Designing a minibinder against a PsbP C-terminal domain-containing protein

The target is a PsbP C-terminal domain-containing protein from Trebouxiophyceae.

Target sequence: MPGAYGLPQLRGSGEFKLYDDFDQEFVFEYPRSWVGRSNSLRQGVYVSDFNTADKAVVEIFPEPSSADMVLEVVRRAVSPGQEIGGDARLILPDERRIKSETVDIDDMRYTYIRFPSETVTRSGYQIRRKNFAVAAAKGGRVYSLVASARSDQYNAQKEQILQHIQGSFRLRR

Starting binder sequence: MTYFVFYEALFEMFPIEGATPDEAVRAFARDIIGLPEFRLRSDGDRFTVTPIGEDLPAKEIEVEPAPQ

In silico complex, binder last:
Amino acid sequence: MPGAYGLPQLRGSGEFKLYDDFDQEFVFEYPRSWVGRSNSLRQGVYVSDFNTADKAVVEIFPEPSSADMVLEVVRRAVSPGQEIGGDARLILPDERRIKSETVDIDDMRYTYIRFPSETVTRSGYQIRRKNFAVAAAKGGRVYSLVASARSDQYNAQKEQILQHIQGSFRLRR
Amino acid sequence: MTYFVFYEALFEMFPIEGATPDEAVRAFARDIIGLPEFRLRSDGDRFTVTPIGEDLPAKEIEVEPAPQ
Repeated sequence: MPGAYGLPQLRGSGEFKLYDDFDQEFVFEYPRSWVGRSNSLRQGVYVSDFNTADKAVVEIFPEPSSADMVLEVVRRAVSPGQEIGGDARLILPDERRIKSETVDIDDMRYTYIRFPSETVTRSGYQIRRKNFAVAAAKGGRVYSLVASARSDQYNAQKEQILQHIQGSFRLRR
Repeated sequence: MTYFVFYEALFEMFPIEGATPDEAVRAFARDIIGLPEFRLRSDGDRFTVTPIGEDLPAKEIEVEPAPQ
């Protein structure tokens, strides 16, 4: 959740740097040691700690006409490979394991989501993550950020980092 | 030697043992993804894995050695 100040940190702290592409309609902070990565298959911003596979992914997609925005964010986080080549299969978390709340900040409604995720490859290799997401709808589109770490490497320090990234996400006016 | 294999389609990184980057990518394709046959092409630290005998798209992979 955003802190008591109610404002995003627009410049990086000593441990974080700011993503602020002037042509984009959003900003967020991520660890200074993480690197940007391109993805030819999905539009968005992708940053990760290559050594640990901790990551944050920003995506922009059309607002669902009838579907729950929360479930669409979750579905996109767990199903990157199913649509692309059958290398993995979709395993949606139990809806009881998905926690969400909405907060209005500066006339924008942000939905904060926490959920576990699992991806299983063709060989049966399991990839489990704990996810911290935030999404907001604007102009018929959803802007979402999902920050996550592998469950087997998860600890209190990583939780604080992921929550910071999640809380730093804002749409620009 | 441990190599960090980054698989673009999953946004996932895998630590894989291999004698060379090429061998690490081959092990990844066989053991993690589960491809019985494939063609491998390299360009620096980037590899393209093309499945053979299956209607699956080519896969883009980047490799770096793990810190020693």

No binding experiments underlie this page: every structure and outcome is a computed prediction.

The first design makes the substitutions F4R and Y7H in the binder's first strand, and together they are expected to help. R4 lies against the target's F50 and N51, as F4 does, and adds a hydrogen bond to N51. H7 keeps the hydrogen bond that Y7 makes to the target's D87, though the smaller ring no longer packs there. The added polar contact may explain the gain, but neither substitution is tested alone. This becomes the working design.

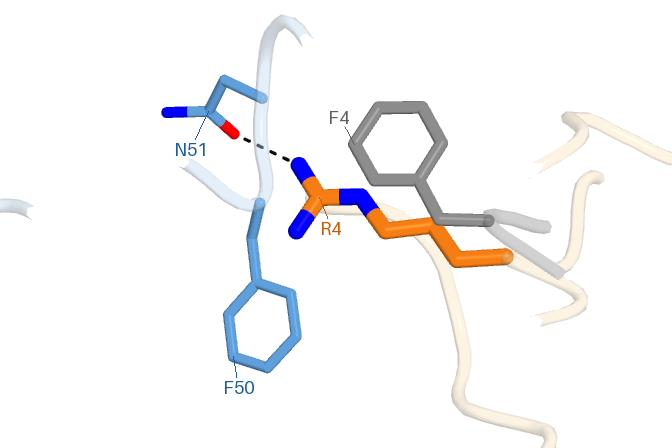
F4R beside the target's F50 and N51, with the old side chain in gray, the new one in orange and target residues in blue. Throughout, dashed lines are the polar contacts of just the one model drawn; the text counts only contacts that most of the models share.

Next come A9Y, L10D and G34R, and the design falls far behind in the prediction, with no reliable binding mode. In the working design, loop residues A9 and L10 only graze the target, around L41 and P80, while G34 makes a backbone hydrogen bond to the target's R122. An arginine beside R122 could be repelled, and aspartate may be poorly suited to the partly nonpolar surroundings of L10. Neither idea can be checked without a pose, and the working design is unchanged.

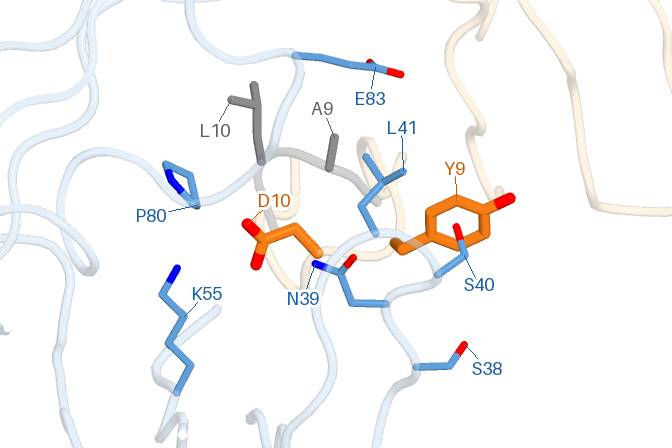
A9Y and L10D, overlaid on the earlier pose, near the target's N39, L41, K55 and P80.

F6Y with P15H is predicted to be strongly deleterious, and the binder cannot be placed with confidence. F6, in the first strand, rests on the target's R37, and P15, in the second, has no lasting target contact. These contacts do not explain so large a loss, although replacing a proline can alter the local backbone. Both substitutions are dropped.

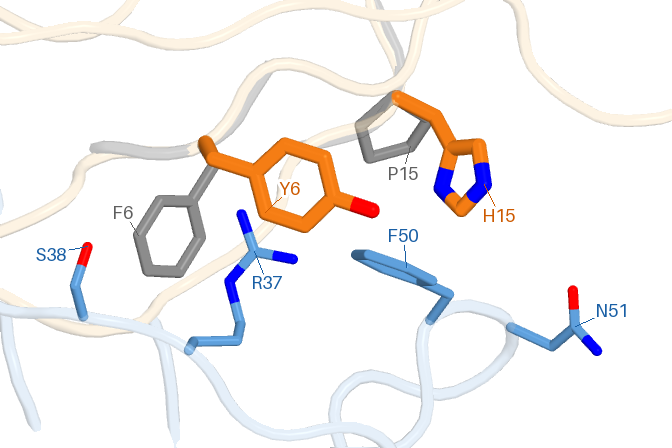
F6Y and P15H, superposed on the earlier pose, with the target's R37, S38, F50 and N51.

The pair F14K and E64D is expected to hurt badly, leaving no dependable model of the complex. E64, in the fifth strand, only brushes the target's R37 and F50, but F14 sits against the target's Y125 and I127. Lysine would remove that aromatic packing and bring a positive charge near the target's R150, which makes F14K the likelier cause. Neither is kept.

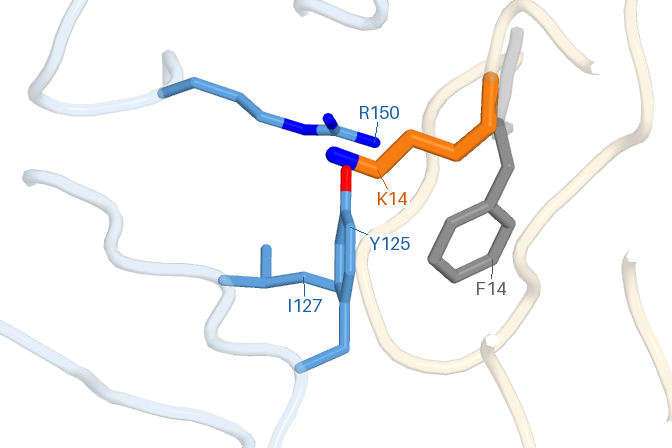
F14K, overlaid on the earlier pose, beside the target's Y125, I127 and R150.

With F11Y, E12M and E54P, the design comes out far behind and binds in a different modelled pose. F11, in the second strand, had packed on the target's R37, Y46, K55 and V57. Now Y11 lies against the target's P80 and T119, and M12 takes over much of the old site. The salt bridges from E12 to the target's K55, R129 and R150 are gone, as is the one from loop residue E54 to the target's R122. Those charge pairs probably help hold the binder in register. The working design stands.

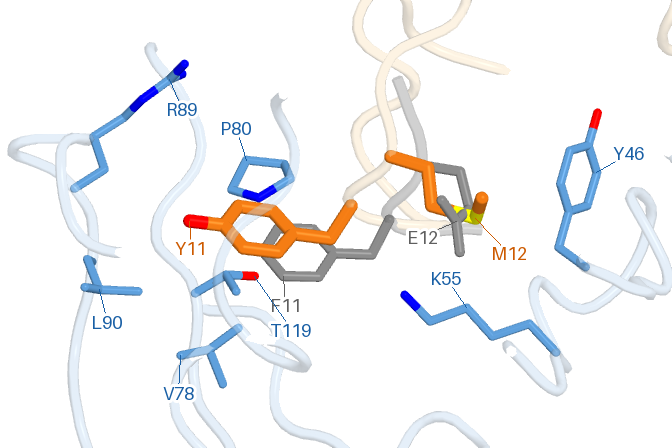
F11Y and E12M, with the old binder laid onto the new pose, near the target's Y46, K55, P80 and T119.

The combination R4Y, F6Y and F11M is predicted to be beneficial. Y4 keeps the packing on the target's F50 and N51 and the hydrogen bond to N51, so that bond does not require a positive charge. Y6 rests on the target's R37 as F6 did, which points to P15H as the trouble in the earlier pairing. M11 retains the contacts with the target's Y46, V57 and K55, trades R37 for R42, and adds a backbone hydrogen bond to Y46. A flexible methionine may settle here more easily than a ring, though the credit cannot be divided. All three enter the working design.

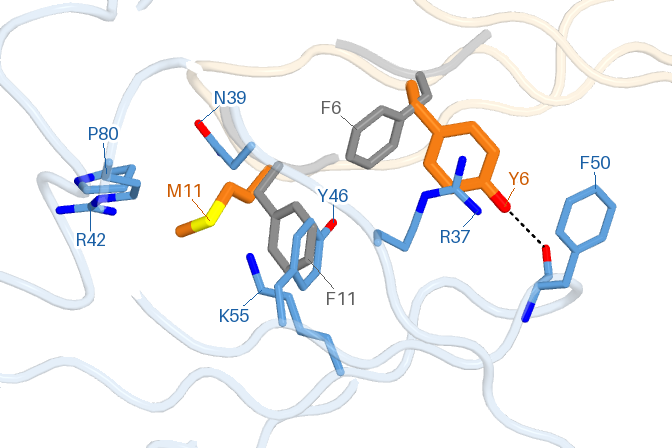
F11M and F6Y among the target's R37, R42, Y46 and K55.

D22E in the first helix and D45S in a loop put the design ahead in the prediction. Neither position makes steady contact with the target before or after, and the binder's E62 actually loses its salt bridge to the target's R37. The interface does not explain this gain. Glutamate generally suits a helix better than aspartate, so an effect on the binder's own fold is possible. Both are carried forward.

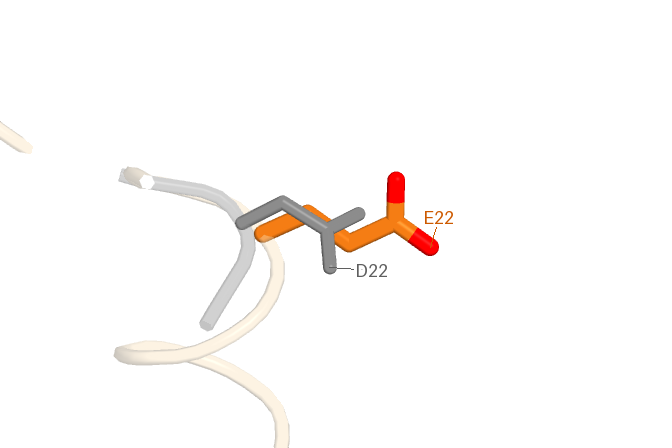
D22E, with no target residue close enough to be drawn.

E8M and I33M together are expected to hurt. Loop residue E8 hydrogen-bonds to the target's N39 through the backbone and also to S40, whereas M8 merely leans on the target's S38. At the end of the first helix, M33 still packs on the target's D87 and reaches T121, but loses the backbone pairing that I33 has with the target's S123. Changes elsewhere, including a restored salt bridge from E62 to the target's R37, apparently do not make up for the lost hydrogen bonds. The pair is discarded.

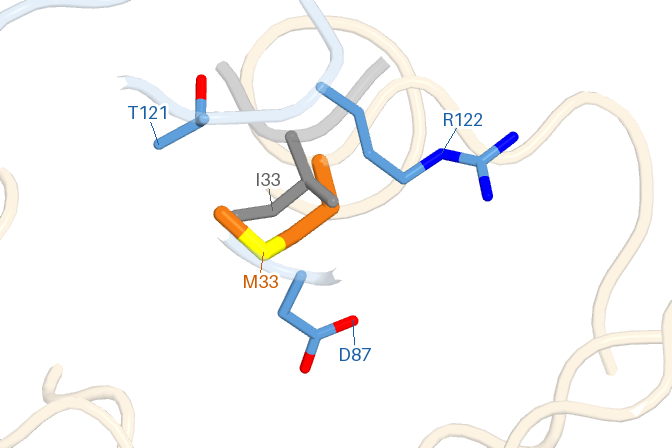
I33M beside the target's D87, T121 and R122.

A design carrying A9E and I33G comes out behind. A9 packs on the target's I84, while E9 lies on the target's L41 and brings its negative charge close to D87. G33 scarcely reaches the target's R122, giving up both the packing of I33 on D87 and its backbone bonds to R122 and S123. Charge repulsion and a less well anchored helix end are both plausible costs. The working design keeps A9 and I33.

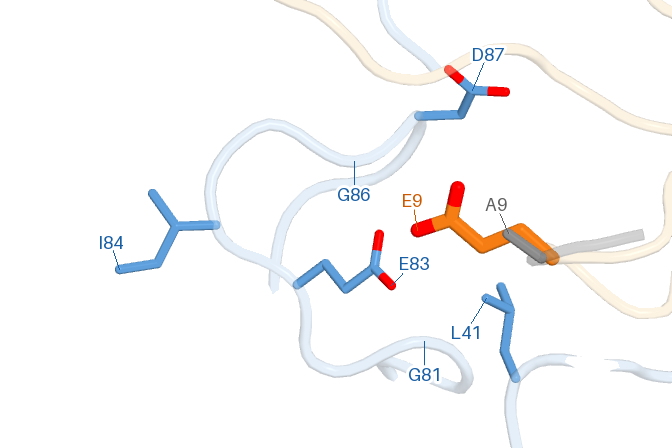
A9E near the target's L41, I84 and D87.

For Y4D with L10S, the predicted effect is strongly deleterious, and no trustworthy pose emerges. In the working design, Y4 covers the target's F50 and N51, and L10 packs on the target's I84. Each is replaced by a short polar side chain, which probably strips nonpolar contact from separate parts of the interface. Neither substitution is retained.

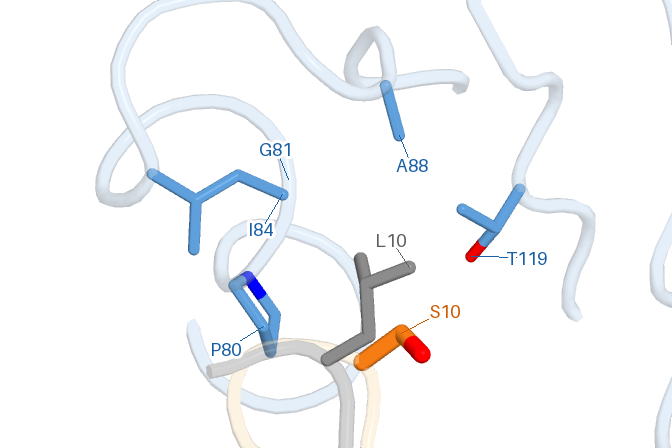
L10S, superposed on the earlier pose, near the target's P80, I84 and A88.

E8A, L10F and E54P are expected to hurt considerably. A8 keeps the backbone bond to the target's N39 but loses the bonds to S40, and P54 has no salt bridge to the target's R122. F10 leaves the target's I84 for G81, D87, A88 and T121. Meanwhile, H7 loses its hydrogen bond to the target's D87 and I33 its backbone bond to R122, so the larger ring may be crowding its neighbors. The working design stays as it is.

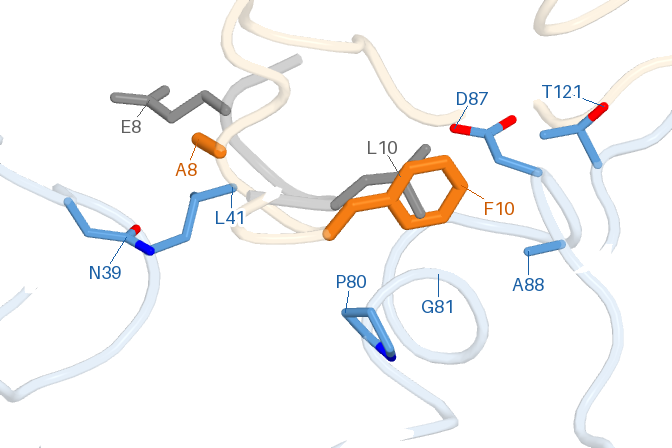
L10F and E8A with the target's N39, G81, D87, A88 and T121.

H7Y and M11F restore two starting residues, and the result is far behind in the prediction. Y7 hydrogen-bonds to the target's D87 just as H7 does. F11 gains the target's N39 and P80 but loses V57 and the backbone bond to Y46, and I33 loses its backbone bond to the target's R122. Since these residues give a defined pose in the starting design, the size of the loss is hard to explain and may depend on the intervening substitutions. H7 and M11 remain.

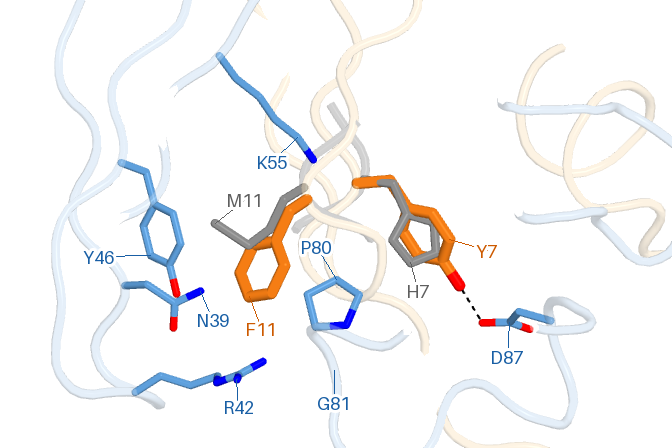
M11F and H7Y with the target's N39, Y46, P80 and D87.

The set H7L, E8K and E54D is predicted to be highly deleterious. L7 has no side-chain group that can hydrogen-bond to the target's D87. K8 lies along the target's S38 and N39 without the hydrogen bonds of E8. D54 keeps the negative charge but hardly reaches the target's R122, suggesting that the length of glutamate matters. I33 also loses its hold on the target's D87 and R122. None of the three is adopted.

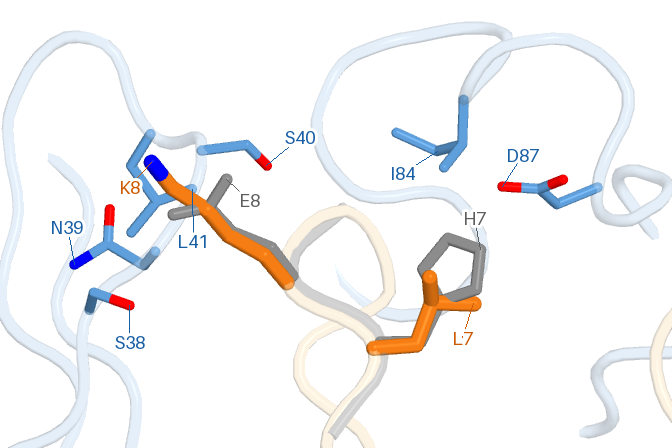
E8K and H7L near the target's S38, N39, S40 and D87.

A9Y paired with E64N comes out ahead. Y9 gives up the contact of A9 with the target's I84, but packs on L41 and hydrogen-bonds to S40, and neighboring E8 gains packing on the target's S38. N64 rests on the target's F50 in place of the salt bridge that E64 makes to R37 in the working design. M11 loses its backbone bond to the target's Y46. Tyrosine may suit position 9 because it reaches L41 without the charge of glutamate, and its presence here makes L10D or G34R the likelier problem in the second design. Both substitutions join the working design.

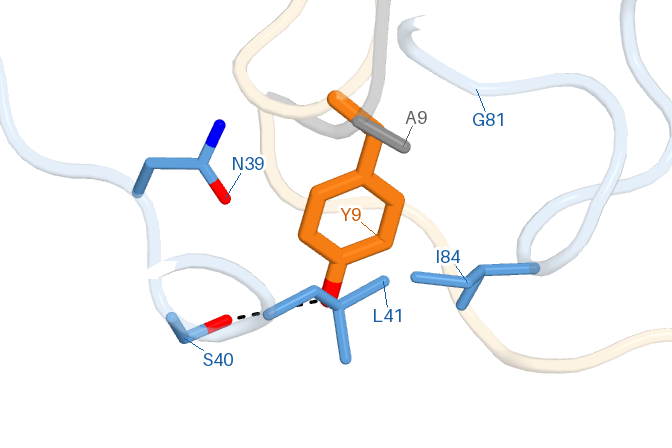
A9Y beside the target's S40, L41 and I84.

Y6E, M11W and I32N are expected to hurt greatly, and the modelled pose shifts. E6 forms a salt bridge to the target's R37 and a hydrogen bond to Y46, and W11 adds contacts with the target's N39 and R42. In the first helix, N32 still hydrogen-bonds to the target's T121 and S123 but lacks the packing of I32 on Y125. Y4 also loses its packing on the target's F50 and its bond to N51. The new contacts seem to come at the expense of the overall fit, so the working design is retained.

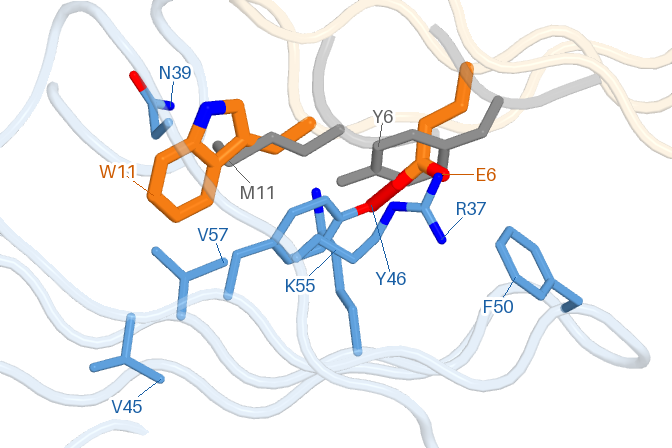
M11W and Y6E among the target's R37, N39, Y46 and V57.

With E8K and E12N, the design lands far behind in the prediction and has no convincing pose. E8 had hydrogen-bonded to the target's S38, N39 and S40, and E12 had paired with the target's K55, R129 and R150. Neutral asparagine cannot form those salt bridges, and lysine cannot accept hydrogen bonds as a carboxylate does, so both substitutions probably contribute. Neither is kept.

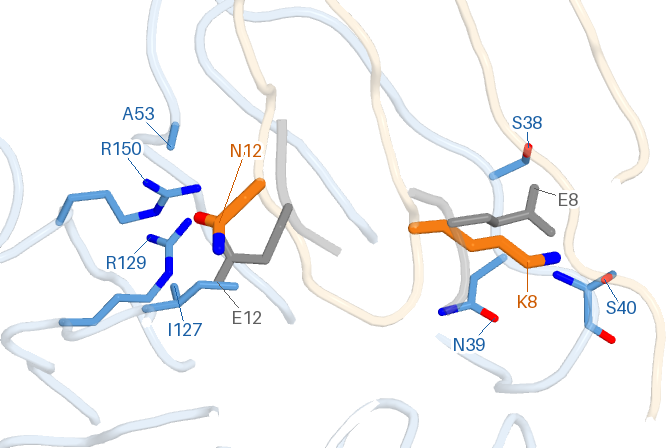
E12N and E8K, overlaid on the earlier pose, near the target's S38, S40, R129 and R150.

The best design overall is the working design reached with A9Y and E64N. It differs from the start by F4Y, F6Y, Y7H, A9Y, F11M, D22E, D45S and E64N, comes out far ahead of it in the prediction, and has a confidently modelled interface.

Final binder sequence: MTYYVYHEYLMEMFPIEGATPEEAVRAFARDIIGLPEFRLRSDGSRFTVTPIGEDLPAKEIEVNPAPQ

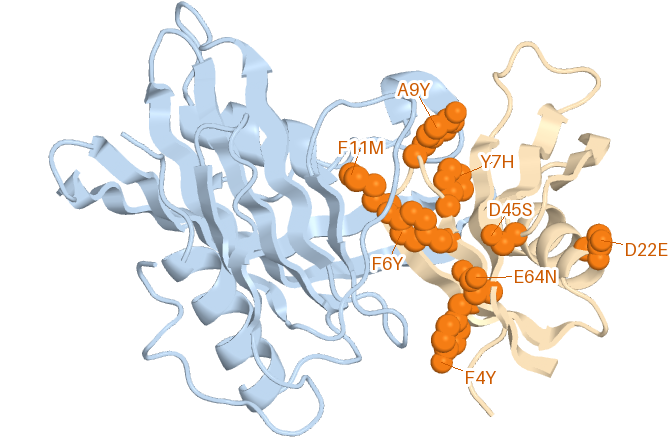
The final complex, with the target in pale blue, the binder in pale orange and the side chains that differ from the start as orange spheres.

Although every design changes several positions at once, the predictions favor a consistent pattern, centered on the binder's first two strands and the loop between them. Glutamates suit binder position 12, facing the target's K55, R129 and R150, position 8, facing S38 to S40, and position 54, facing R122. Position 7 favors a hydrogen-bond donor such as histidine for the target's D87, which also pairs with the binder's K59. Tyrosines suit position 4 against the target's F50 and N51, position 6 against R37, and position 9 against S40 and L41.

The favored nonpolar residues are leucine at 10, methionine at 11 against the target's Y46 and V57, phenylalanine at 14 against Y125 and I127, and isoleucines at 32 and 33, where the binder's backbone bonds to the target's T121 to S123. The predictions argue against replacing the glutamates at 8, 12 and 54, placing an acid near the target's D87, putting polar side chains at 10, 14 or 32, and returning an aromatic ring to position 11.